The target is the homoprotocatechuate degradation operon regulator HpaR from Alphaproteobacteria, and its sequence is: MEARLTNPPETNRSLPIALLRAREKVMGPIRTMLSDVGVTEQQWRVLRVLNERGTLDPTEIAERSCLLLPSLTRILQTLEGKELITRAPHPTDRRKQLVTITQAGRQLIVDNMEESRRLNAWLKESFGNEKLEQLLDLLNELDTLERT

The starting binder is a nanobody, numbered here straight along the chain: QVQLVESGGGSVQAGGSLRLSCAASGSFSDFHMAGWFRQAPGKEREGVAALAKDNGRTYYADSVKGRFTVSLDNAKNTVYLQMNSLKPEDTALYYCAAYVIIPDSSRSYYLQAYWGQGTQVTVSA

Predicted starting complex, target first:
């Protein structure tokens, strides 16, 4: 059964566009910090995932960082060249590697987490802690949906 | 340096269990990963099980999943391999290995592997 064509929502009620606008709003202050540190948003996300989760294979890193695997491969090469991560052979599958954040990578996060804390504190104060948690719950719920 | 000594090998009938131990001189607090490898006669050495210290994740070869369990006792500097439901094809020399991330003077990091001498496991039909 084919669905009827309907008028699309206006851009301010389009979920994809709303998510894009919200992301841009939140990321502004973080982009200033990242420029000073010399890493991209994608590189920062990879470092944050590894710092939080420890050693992971590239497939899991890509999933958790919202990256395509070819993009992640280039990012890992760059981060390894900066000595922020290291790679080791996968212990039970010689065709795979595991990725670990280095102490230098952890220190880069620690040294620059203050800006992230300020952003989070501002969001809680300006937008509201209860609203922020509700939004995060809804975004997580949306992330679990599967299409048939 | 790290010296690794395996123990717990022996002969057992199919379906039986063995527990291998790998004691380390030096500190396992410096290692990044530790694990078990095995080599049967005429075959290449293969990884069996491993554990990453930073997050406790374990890795298993498909041939041993559900039967083998790797674990770490930090207080004793000892890595264990519990082997259950053993099969004749599990017969091999089992090696303990530990990997340490080494910073060097060129601002690089690399993994240095340390190996034990091995302990024999023989599973008879």
């Amino acid at each position: 059964m084919e669905a009827r064509l309907t008028n699309p929502p206006e851009t301010n009620r389009s979920l994809p566009i709303a998510l894009l606008r919200a992301r841009e709003k939140v990321m502004g202050p973080i982009r200033t910090m990242l420029s000073d540190v010399g890493v991209t948003e994608q590189q920062w996300r990879v470092l944050r995932v590894l710092n939080e989760r420890g050693t992971l294979d590239p497939t899991e890193i890509a999933e958790r960082s919202c990256l395509l695997l070819p993009s992640l491969t280039r990012i890992l090469q760059t981060l390894e060249g900066k000595e922020l991560i290291t790679r080791a052979p996968h212990p039970t599958d010689r065709r795979k590697q595991l990725v670990t954040i280095t102490q230098a990578g952890r220190q880069l996060i620690v040294d620059n987490m203050e800006e992230s804390r300020r952003l989070n504190a501002w969001l809680k104060e300006s937008f509201g802690n209860e609203k922020l948690e509700q939004l995060l719950d809804l975004l997580n719920e949306l992330d679990t949906l599967e299409r048939t | 340096q790290v010296q690794l000594v395996e123990s717990g090998g022996g002969s057992v009938q199919a379906g039986g269990s063995l527990r291998l131990s790998c004691a380390a001189s030096g500190s396992f607090s410096d290692f990044h990963m530790a694990g078990w490898f095995r080599q049967a006669p005429g075959k290449e050495r293969e990884g069996v099980a491993a554990l990453a210290k930073d997050n406790g994740r374990t890795y298993y070869a498909d041939s041993v999943k559900g039967r083998f369990t790797v674990s770490l006792d930090n207080a004793k500097n000892t890595v264990y391999l519990q082997m259950n439901s053993l099969k004749p094809e599990d017969t091999a020399l089992y090696y303990c290995a530990a990997y340490v991330i080494i910073p060097d003077s060129s601002r690089s990091y690399y993994l240095q592997a340390y190996w034990g001498q091995g302990t024999q496991v023989t599973v008879s039909a």

Nothing below was measured: the structures are model predictions, and each effect comes from comparing how the model scored the interfaces.

The first mutant was Tyr59Leu/Leu111Trp. In CDR2, the binder's Tyr59 lay against the target's His90, Pro91 and Leu98; in CDR3, Leu111 touched only the target's Ala88. Predicted outcome: a gain of affinity, so this became the baseline. Leu59 kept all three of the old contacts. Trp111 reached the target's Thr86, Arg87, Ala88 and Thr100 and hydrogen-bonded to Thr86. The larger aromatic side chain probably helped by covering more surface, though the two changes were not separated.

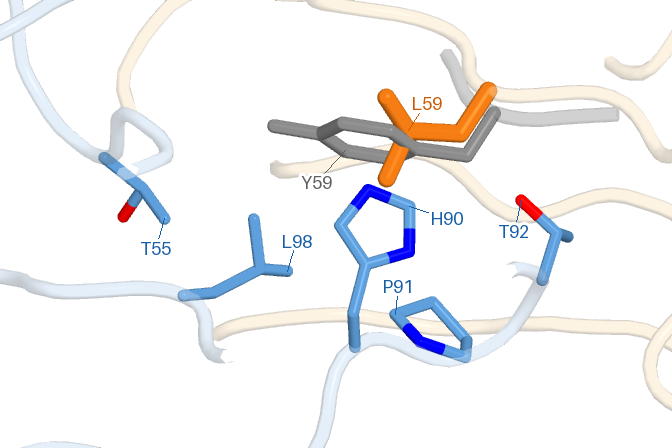
Close-up of Tyr59Leu, with the old side chain in gray, the new one in orange and the target's residues, including His90, Pro91 and Leu98, in blue. Here and below, any dashes link polar atoms that lie close in one sampled model; only those that persist from model to model count as bonds in the text.

Next came Asp54Asn/Ser108Met. Asp54, in CDR2, touched the target's Gly54 and hydrogen-bonded to Thr55, both side chain and backbone. Ser108, in CDR3, rested on the target's Glu83. With both changes in the sequence, affinity was predicted to be lower, and the baseline stood. Asn54 kept every contact Asp54 had made, while Met108 hardly met Glu83. The binder's His32 also lost its contacts with the target's Thr55 and Thr100, which may be part of the cost.

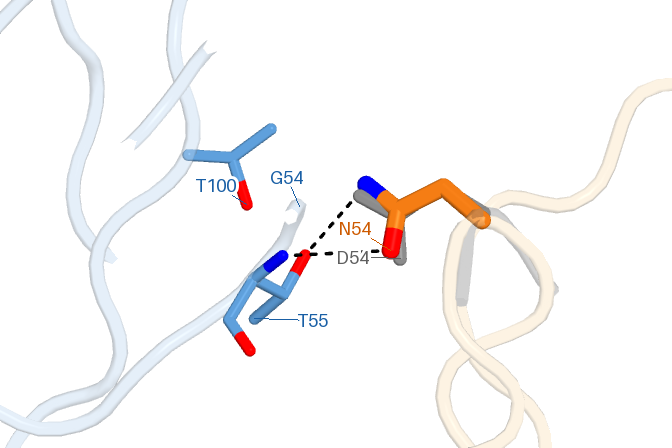
Close-up of Asp54Asn near the target's Gly54, Thr55 and Thr100.

The Met33Tyr/Asp54Asn mutant paired a CDR1 change with one in CDR2. Met33 sat against the target's Pro91 and Leu98, and Asp54 held Gly54 and Thr55 as before. The predicted effect on binding was strongly unfavorable, so the baseline stayed. The model gave no reliable placement, so there are no new contacts to read. Asn54 had held its contacts in the previous mutant, so the bulkier, more polar Tyr33 is the likelier problem, but that is an inference.

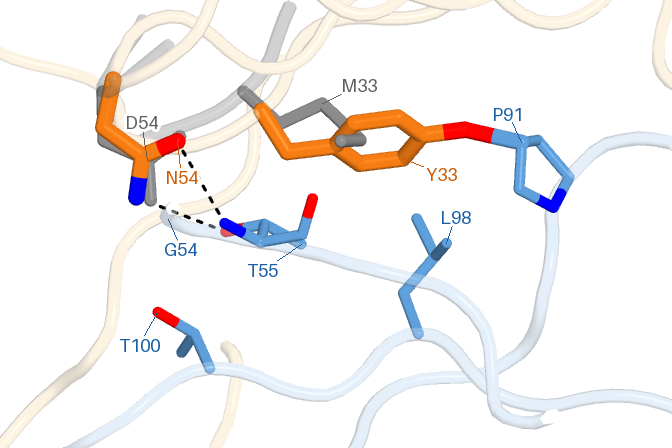
Close-up of Met33Tyr and Asp54Asn, with the target's Gly54, Thr55, Pro91 and Leu98 among the residues drawn.

Asp54Asn/Arg57Ile changed two CDR2 positions. Asp54 had the same contacts with Gly54 and Thr55, and the binder's Arg57 formed salt bridges with the target's Asp57 and Glu60. The predicted consequence for complex formation was a large loss, and the baseline was kept. No trustworthy pose came back. Isoleucine has no charge to offer two acidic residues, which probably mattered.

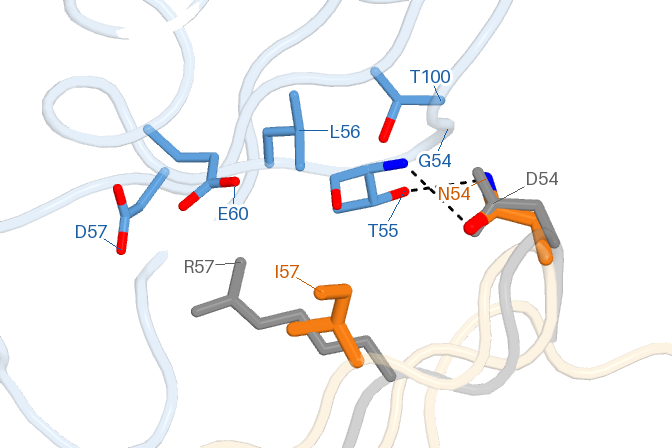
Close-up of Asp54Asn and Arg57Ile near the target's Gly54, Thr55, Asp57 and Glu60.

In His32Tyr/Ala50Trp, the CDR1 residue His32 had hydrogen-bonded to the target's Thr55 and touched Thr100, while Ala50 in CDR2 lay against Pro91. Scoring suggested much poorer binding to the target, and the baseline stood. The complex could not be placed with confidence. Trp50 is far larger than alanine, so crowding is a fair guess, but the pair can't be split.

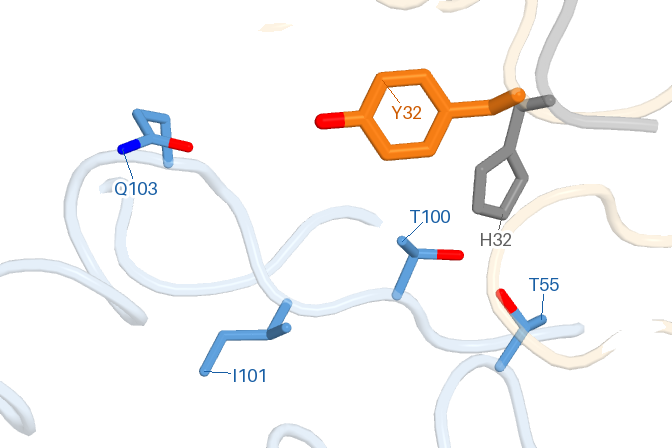
Close-up of His32Tyr, with the target's Thr55 and Thr100 among the residues drawn.

Leu59Gln/Tyr110Arg followed. Leu59 covered the target's His90, Pro91 and Leu98; Tyr110, in CDR3, had no steady contact with the target. Predicted outcome: a large loss of affinity, with the baseline unchanged. The model found no dependable pose. Glutamine is polar where leucine had met a largely apolar patch, a plausible reason, though Arg110 may have contributed.

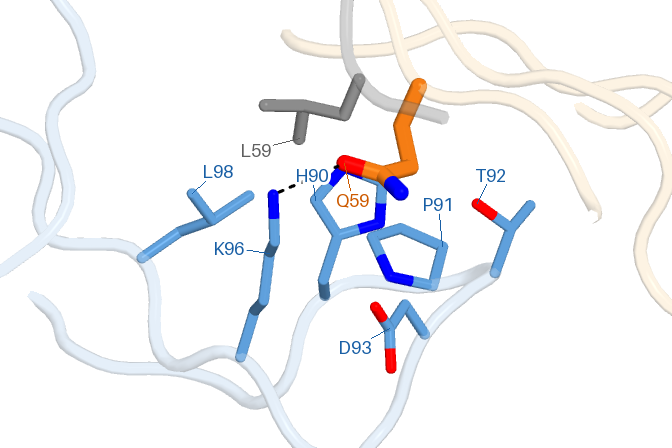
Close-up of Leu59Gln, with the target's His90, Pro91 and Leu98 among the residues drawn.

Ala52Ser/Ile101Asp came after that. Ala52, in CDR2, only grazed the target's Thr55, while Ile101, in CDR3, sat against Thr86. With these changes in place, affinity was predicted to be far lower, and the baseline stayed. Again, no pose was firm enough to read. Swapping an apolar side chain for a charged one at 101 looks like the heavier change of the two.

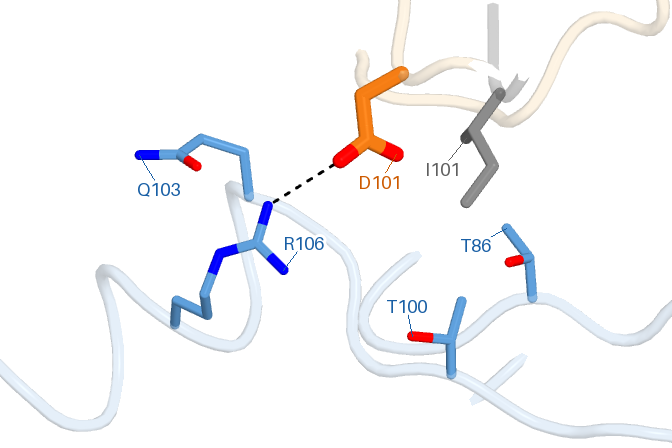
Close-up of Ile101Asp, with the target's Thr86 and Thr100 among the residues drawn.

The next mutant was Asp54Ile/Ile101Met. Asp54 supplied the hydrogen bonds to the target's Thr55 and the contact with Gly54; Ile101 touched Thr86. The predicted effect on binding was highly unfavorable, and the baseline was retained. The predicted arrangement was too uncertain to give contacts. Ile54 cannot make side-chain hydrogen bonds, which likely hurt, but the share due to Met101 is unknown.

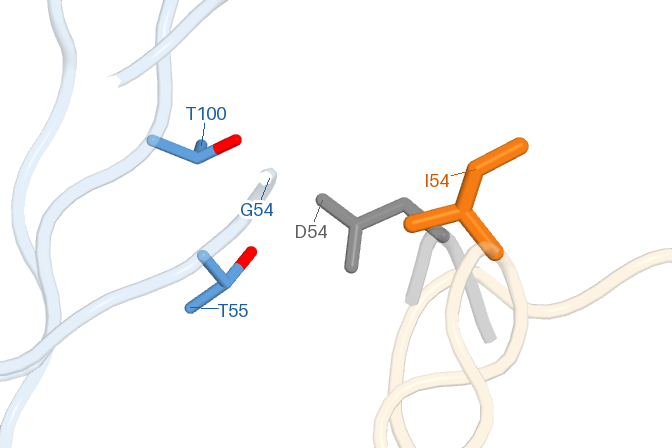
Close-up of Asp54Ile, laid onto the earlier design's pose, with the target's Gly54, Thr55 and Thr100 drawn.

Asn55His/Trp111Ala touched both CDR2 and CDR3. Asn55 hydrogen-bonded to the backbone of the target's Arg53 and Thr55 and touched Gly54. Trp111 covered Thr86, Arg87, Ala88 and Thr100, with a hydrogen bond to Thr86. The predicted consequence for complex formation was a severe loss, so the baseline remained. No settled pose emerged. Alanine is too small to replace tryptophan's broad contact, which probably explains some of it; His55 was not tested alone.

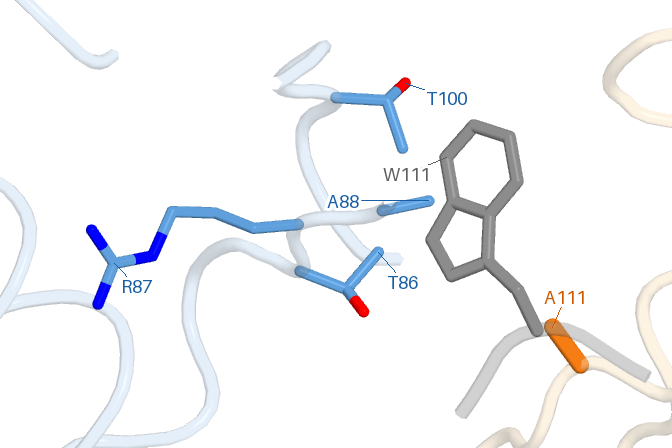
Close-up of Trp111Ala, laid onto the earlier design's pose, with the target's Thr86, Arg87, Ala88 and Thr100 drawn.

Ile101Asn/Tyr109Met altered two CDR3 residues. Ile101 rested on the target's Thr86; Tyr109 lay against Thr102, its side chain hydrogen-bonded to the backbone of Ala104. Scoring suggested far poorer binding to the target, and the baseline held. The model could not fix a pose. Met109 cannot replace tyrosine's hydrogen bond, and Asn101 is polar where isoleucine was not; either could have contributed.

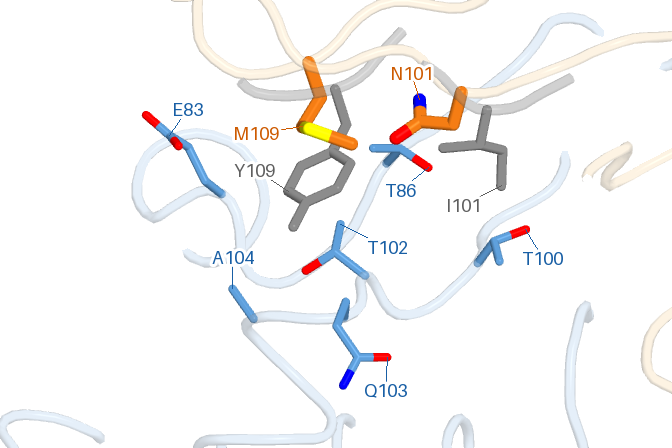
Close-up of Ile101Asn and Tyr109Met, with the target's Thr86, Thr102 and Ala104 among the residues drawn.

Met33Trp/Ala50Tyr put two aromatics where Met33 had touched the target's Pro91 and Leu98 and Ala50 had touched Pro91. Predicted outcome: a large loss of affinity, and no new baseline. This time the contacts could be read. Trp33 kept Leu98 but lost Pro91, and Tyr50 still met Pro91. In CDR3, Ser108 let go of Glu83, and Tyr109 lost its hydrogen bond to Ala104's backbone. Added bulk may have disturbed the fit, though the contacts alone don't explain so large a drop.

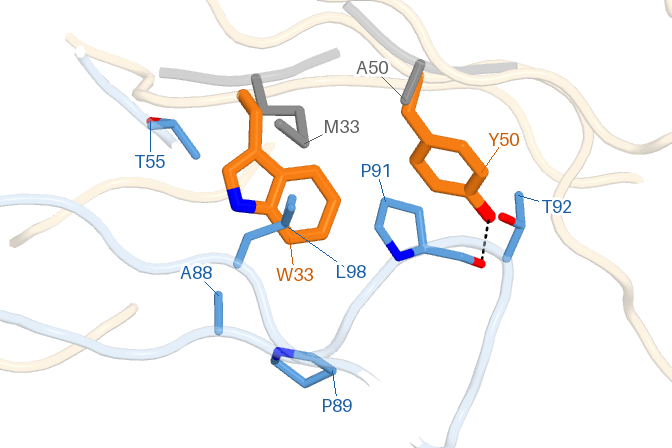
Close-up of Met33Trp and Ala50Tyr, with the target's Pro91 and Leu98 among the residues drawn.

Leu59Val/Ser108Gly trimmed two side chains. Leu59 covered the target's His90, Pro91 and Leu98, and Ser108 touched Glu83. With both changes made, affinity was predicted to be higher, and this became the new baseline. Val59 lost Leu98, Gly108 scarcely met Glu83, and Arg57 dropped its salt bridge with Asp57. In return, Tyr109 packed against Glu83 and its backbone hydrogen-bonded to Thr86. A smaller residue at 108 may have made room for Tyr109, but that is only an inference.

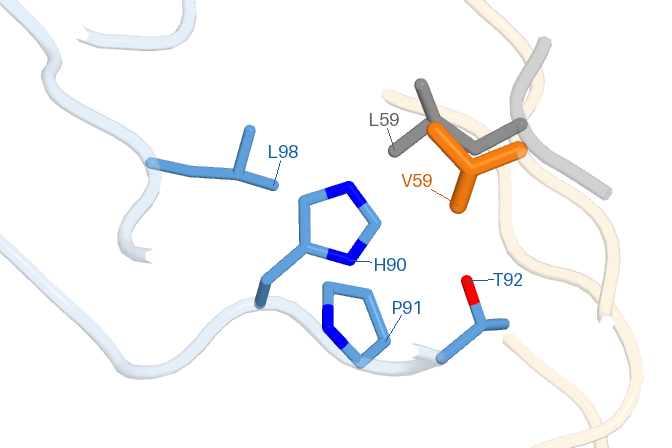
Close-up of Leu59Val, with the target's His90, Pro91 and Leu98 among the residues drawn.

Ala50Pro/Tyr109Ile was built on that design. Ala50 touched the target's Pro91. Tyr109 met Glu83, Thr86 and Thr102, with hydrogen bonds to Thr86 and to Ala104's backbone. The predicted effect on binding was very unfavorable, so the baseline stayed. There was no reliable pose to inspect. Isoleucine lacks tyrosine's aromatic ring and hydroxyl, a likely factor, with Pro50 an untested partner in the loss.

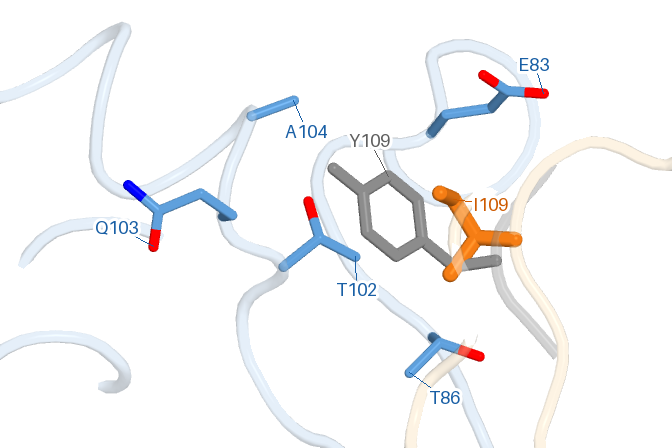
Close-up of Tyr109Ile, with the target's Glu83, Thr86, Thr102 and Ala104 among the residues drawn.

Ala52Val/Val59Leu changed CDR2 twice. Ala52 only grazed the target's Thr55, and Val59 touched His90 and Pro91. The predicted consequence for complex formation was a gain, and the mutant became the baseline. Val52 now sat firmly against Thr55, Leu59 regained Leu98, and Arg57 recovered its salt bridge with Asp57. Two slightly larger apolar side chains probably filled space better, but neither can claim the gain alone.

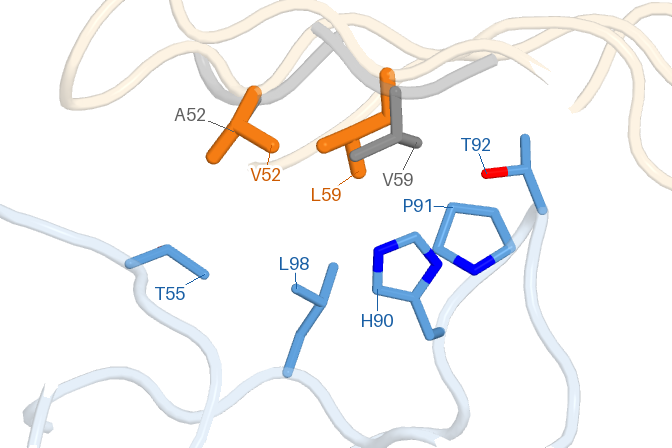
Close-up of Ala52Val and Val59Leu, with the target's Thr55, His90, Pro91 and Leu98 among the residues drawn.

In Arg57Lys/Tyr110His, Arg57 had bridged the target's Asp57 and Glu60, while Tyr110 barely met Thr86. Scoring suggested roughly unchanged binding to the target, so the baseline was kept. Lys57 held Glu60 but not Asp57, His110 did no more than Tyr110, and Tyr109 stopped touching Ala104. Keeping the positive charge probably preserved most of what mattered at 57.

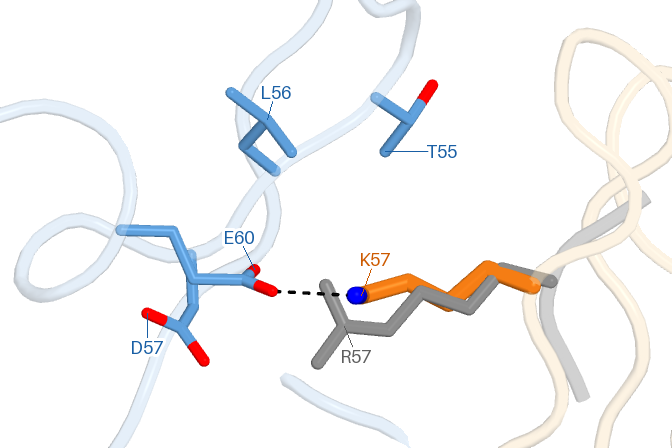
Close-up of Arg57Lys, with the target's Asp57 and Glu60 among the residues drawn.

Tyr109Phe/Gly108Ile returned to CDR3. Gly108 hardly touched the target's Glu83; Tyr109 packed against Glu83, Thr86, Thr102 and Ala104, with hydrogen bonds to Thr86 and to Ala104's backbone. Predicted outcome: a loss of affinity, and the baseline stood. Ile108 gained a backbone hydrogen bond to Glu83. Phe109 kept its backbone bond to Thr86 but lost the side-chain bond to Ala104 and the packing on Thr86 and Ala104. Phenylalanine has no hydroxyl, which fits that lost bond.

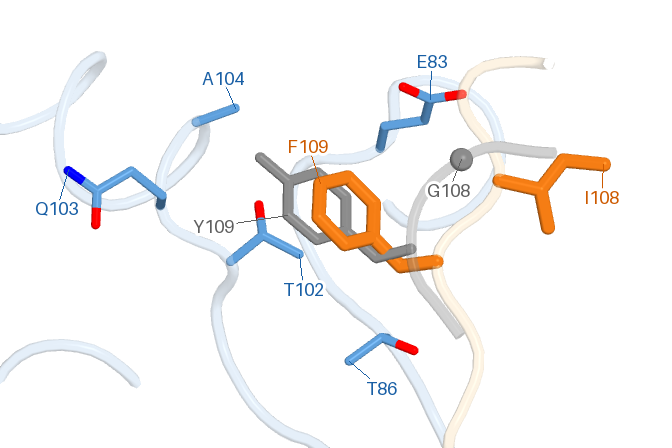
Close-up of Tyr109Phe and Gly108Ile, with the target's Glu83, Thr86, Thr102 and Ala104 among the residues drawn.

That leaves the Ala52Val/Val59Leu mutant as the overall best. It carries Ala52Val, Tyr59Leu, Ser108Gly and Leu111Trp relative to the start, and is predicted to bind far better, with moderate confidence in its interface: QVQLVESGGGSVQAGGSLRLSCAASGSFSDFHMAGWFRQAPGKEREGVAALVKDNGRTLYADSVKGRFTVSLDNAKNTVYLQMNSLKPEDTALYYCAAYVIIPDSSRGYYWQAYWGQGTQVTVSA

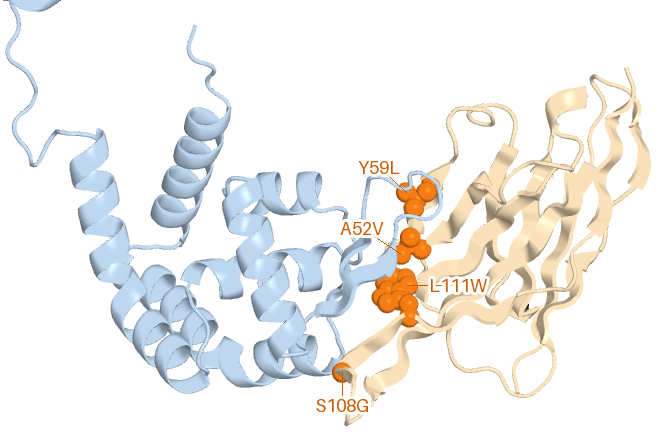
The whole final complex, with the target in pale blue, the binder in pale orange and the side chains that differ from the start as orange spheres.

So what does this target want from a binder, going by the predictions? Against its Pro91 and Leu98, they favor Met33, a small Ala50 and an apolar residue at 59. Leucine is in the best design, and valine and tyrosine also gave readable poses there. Larger aromatics at 33 or 50, proline at 50 and glutamine at 59 all appeared in heavily losing pairs. Near Thr55, they favor Val52, Asp54 and Asn55, the last two for their hydrogen bonds. Asn54 could copy Asp54's contacts, yet never appeared in a winning pair. Position 57 needs a positive charge facing Asp57 and Glu60: lysine roughly matched arginine, while isoleucine sat in a large loss.

In CDR3, the predictions favor Ile101, a small residue at 108, Tyr109 for both its ring and its hydrogen bond, and a broad Trp111 over Thr86, Arg87, Ala88 and Thr100. Avoid polar or charged residues at 101, bulk at 108 and losing the tyrosine at 109. Every mutant changed two positions at once, so treat each of these as a strong hint, not a proven rule.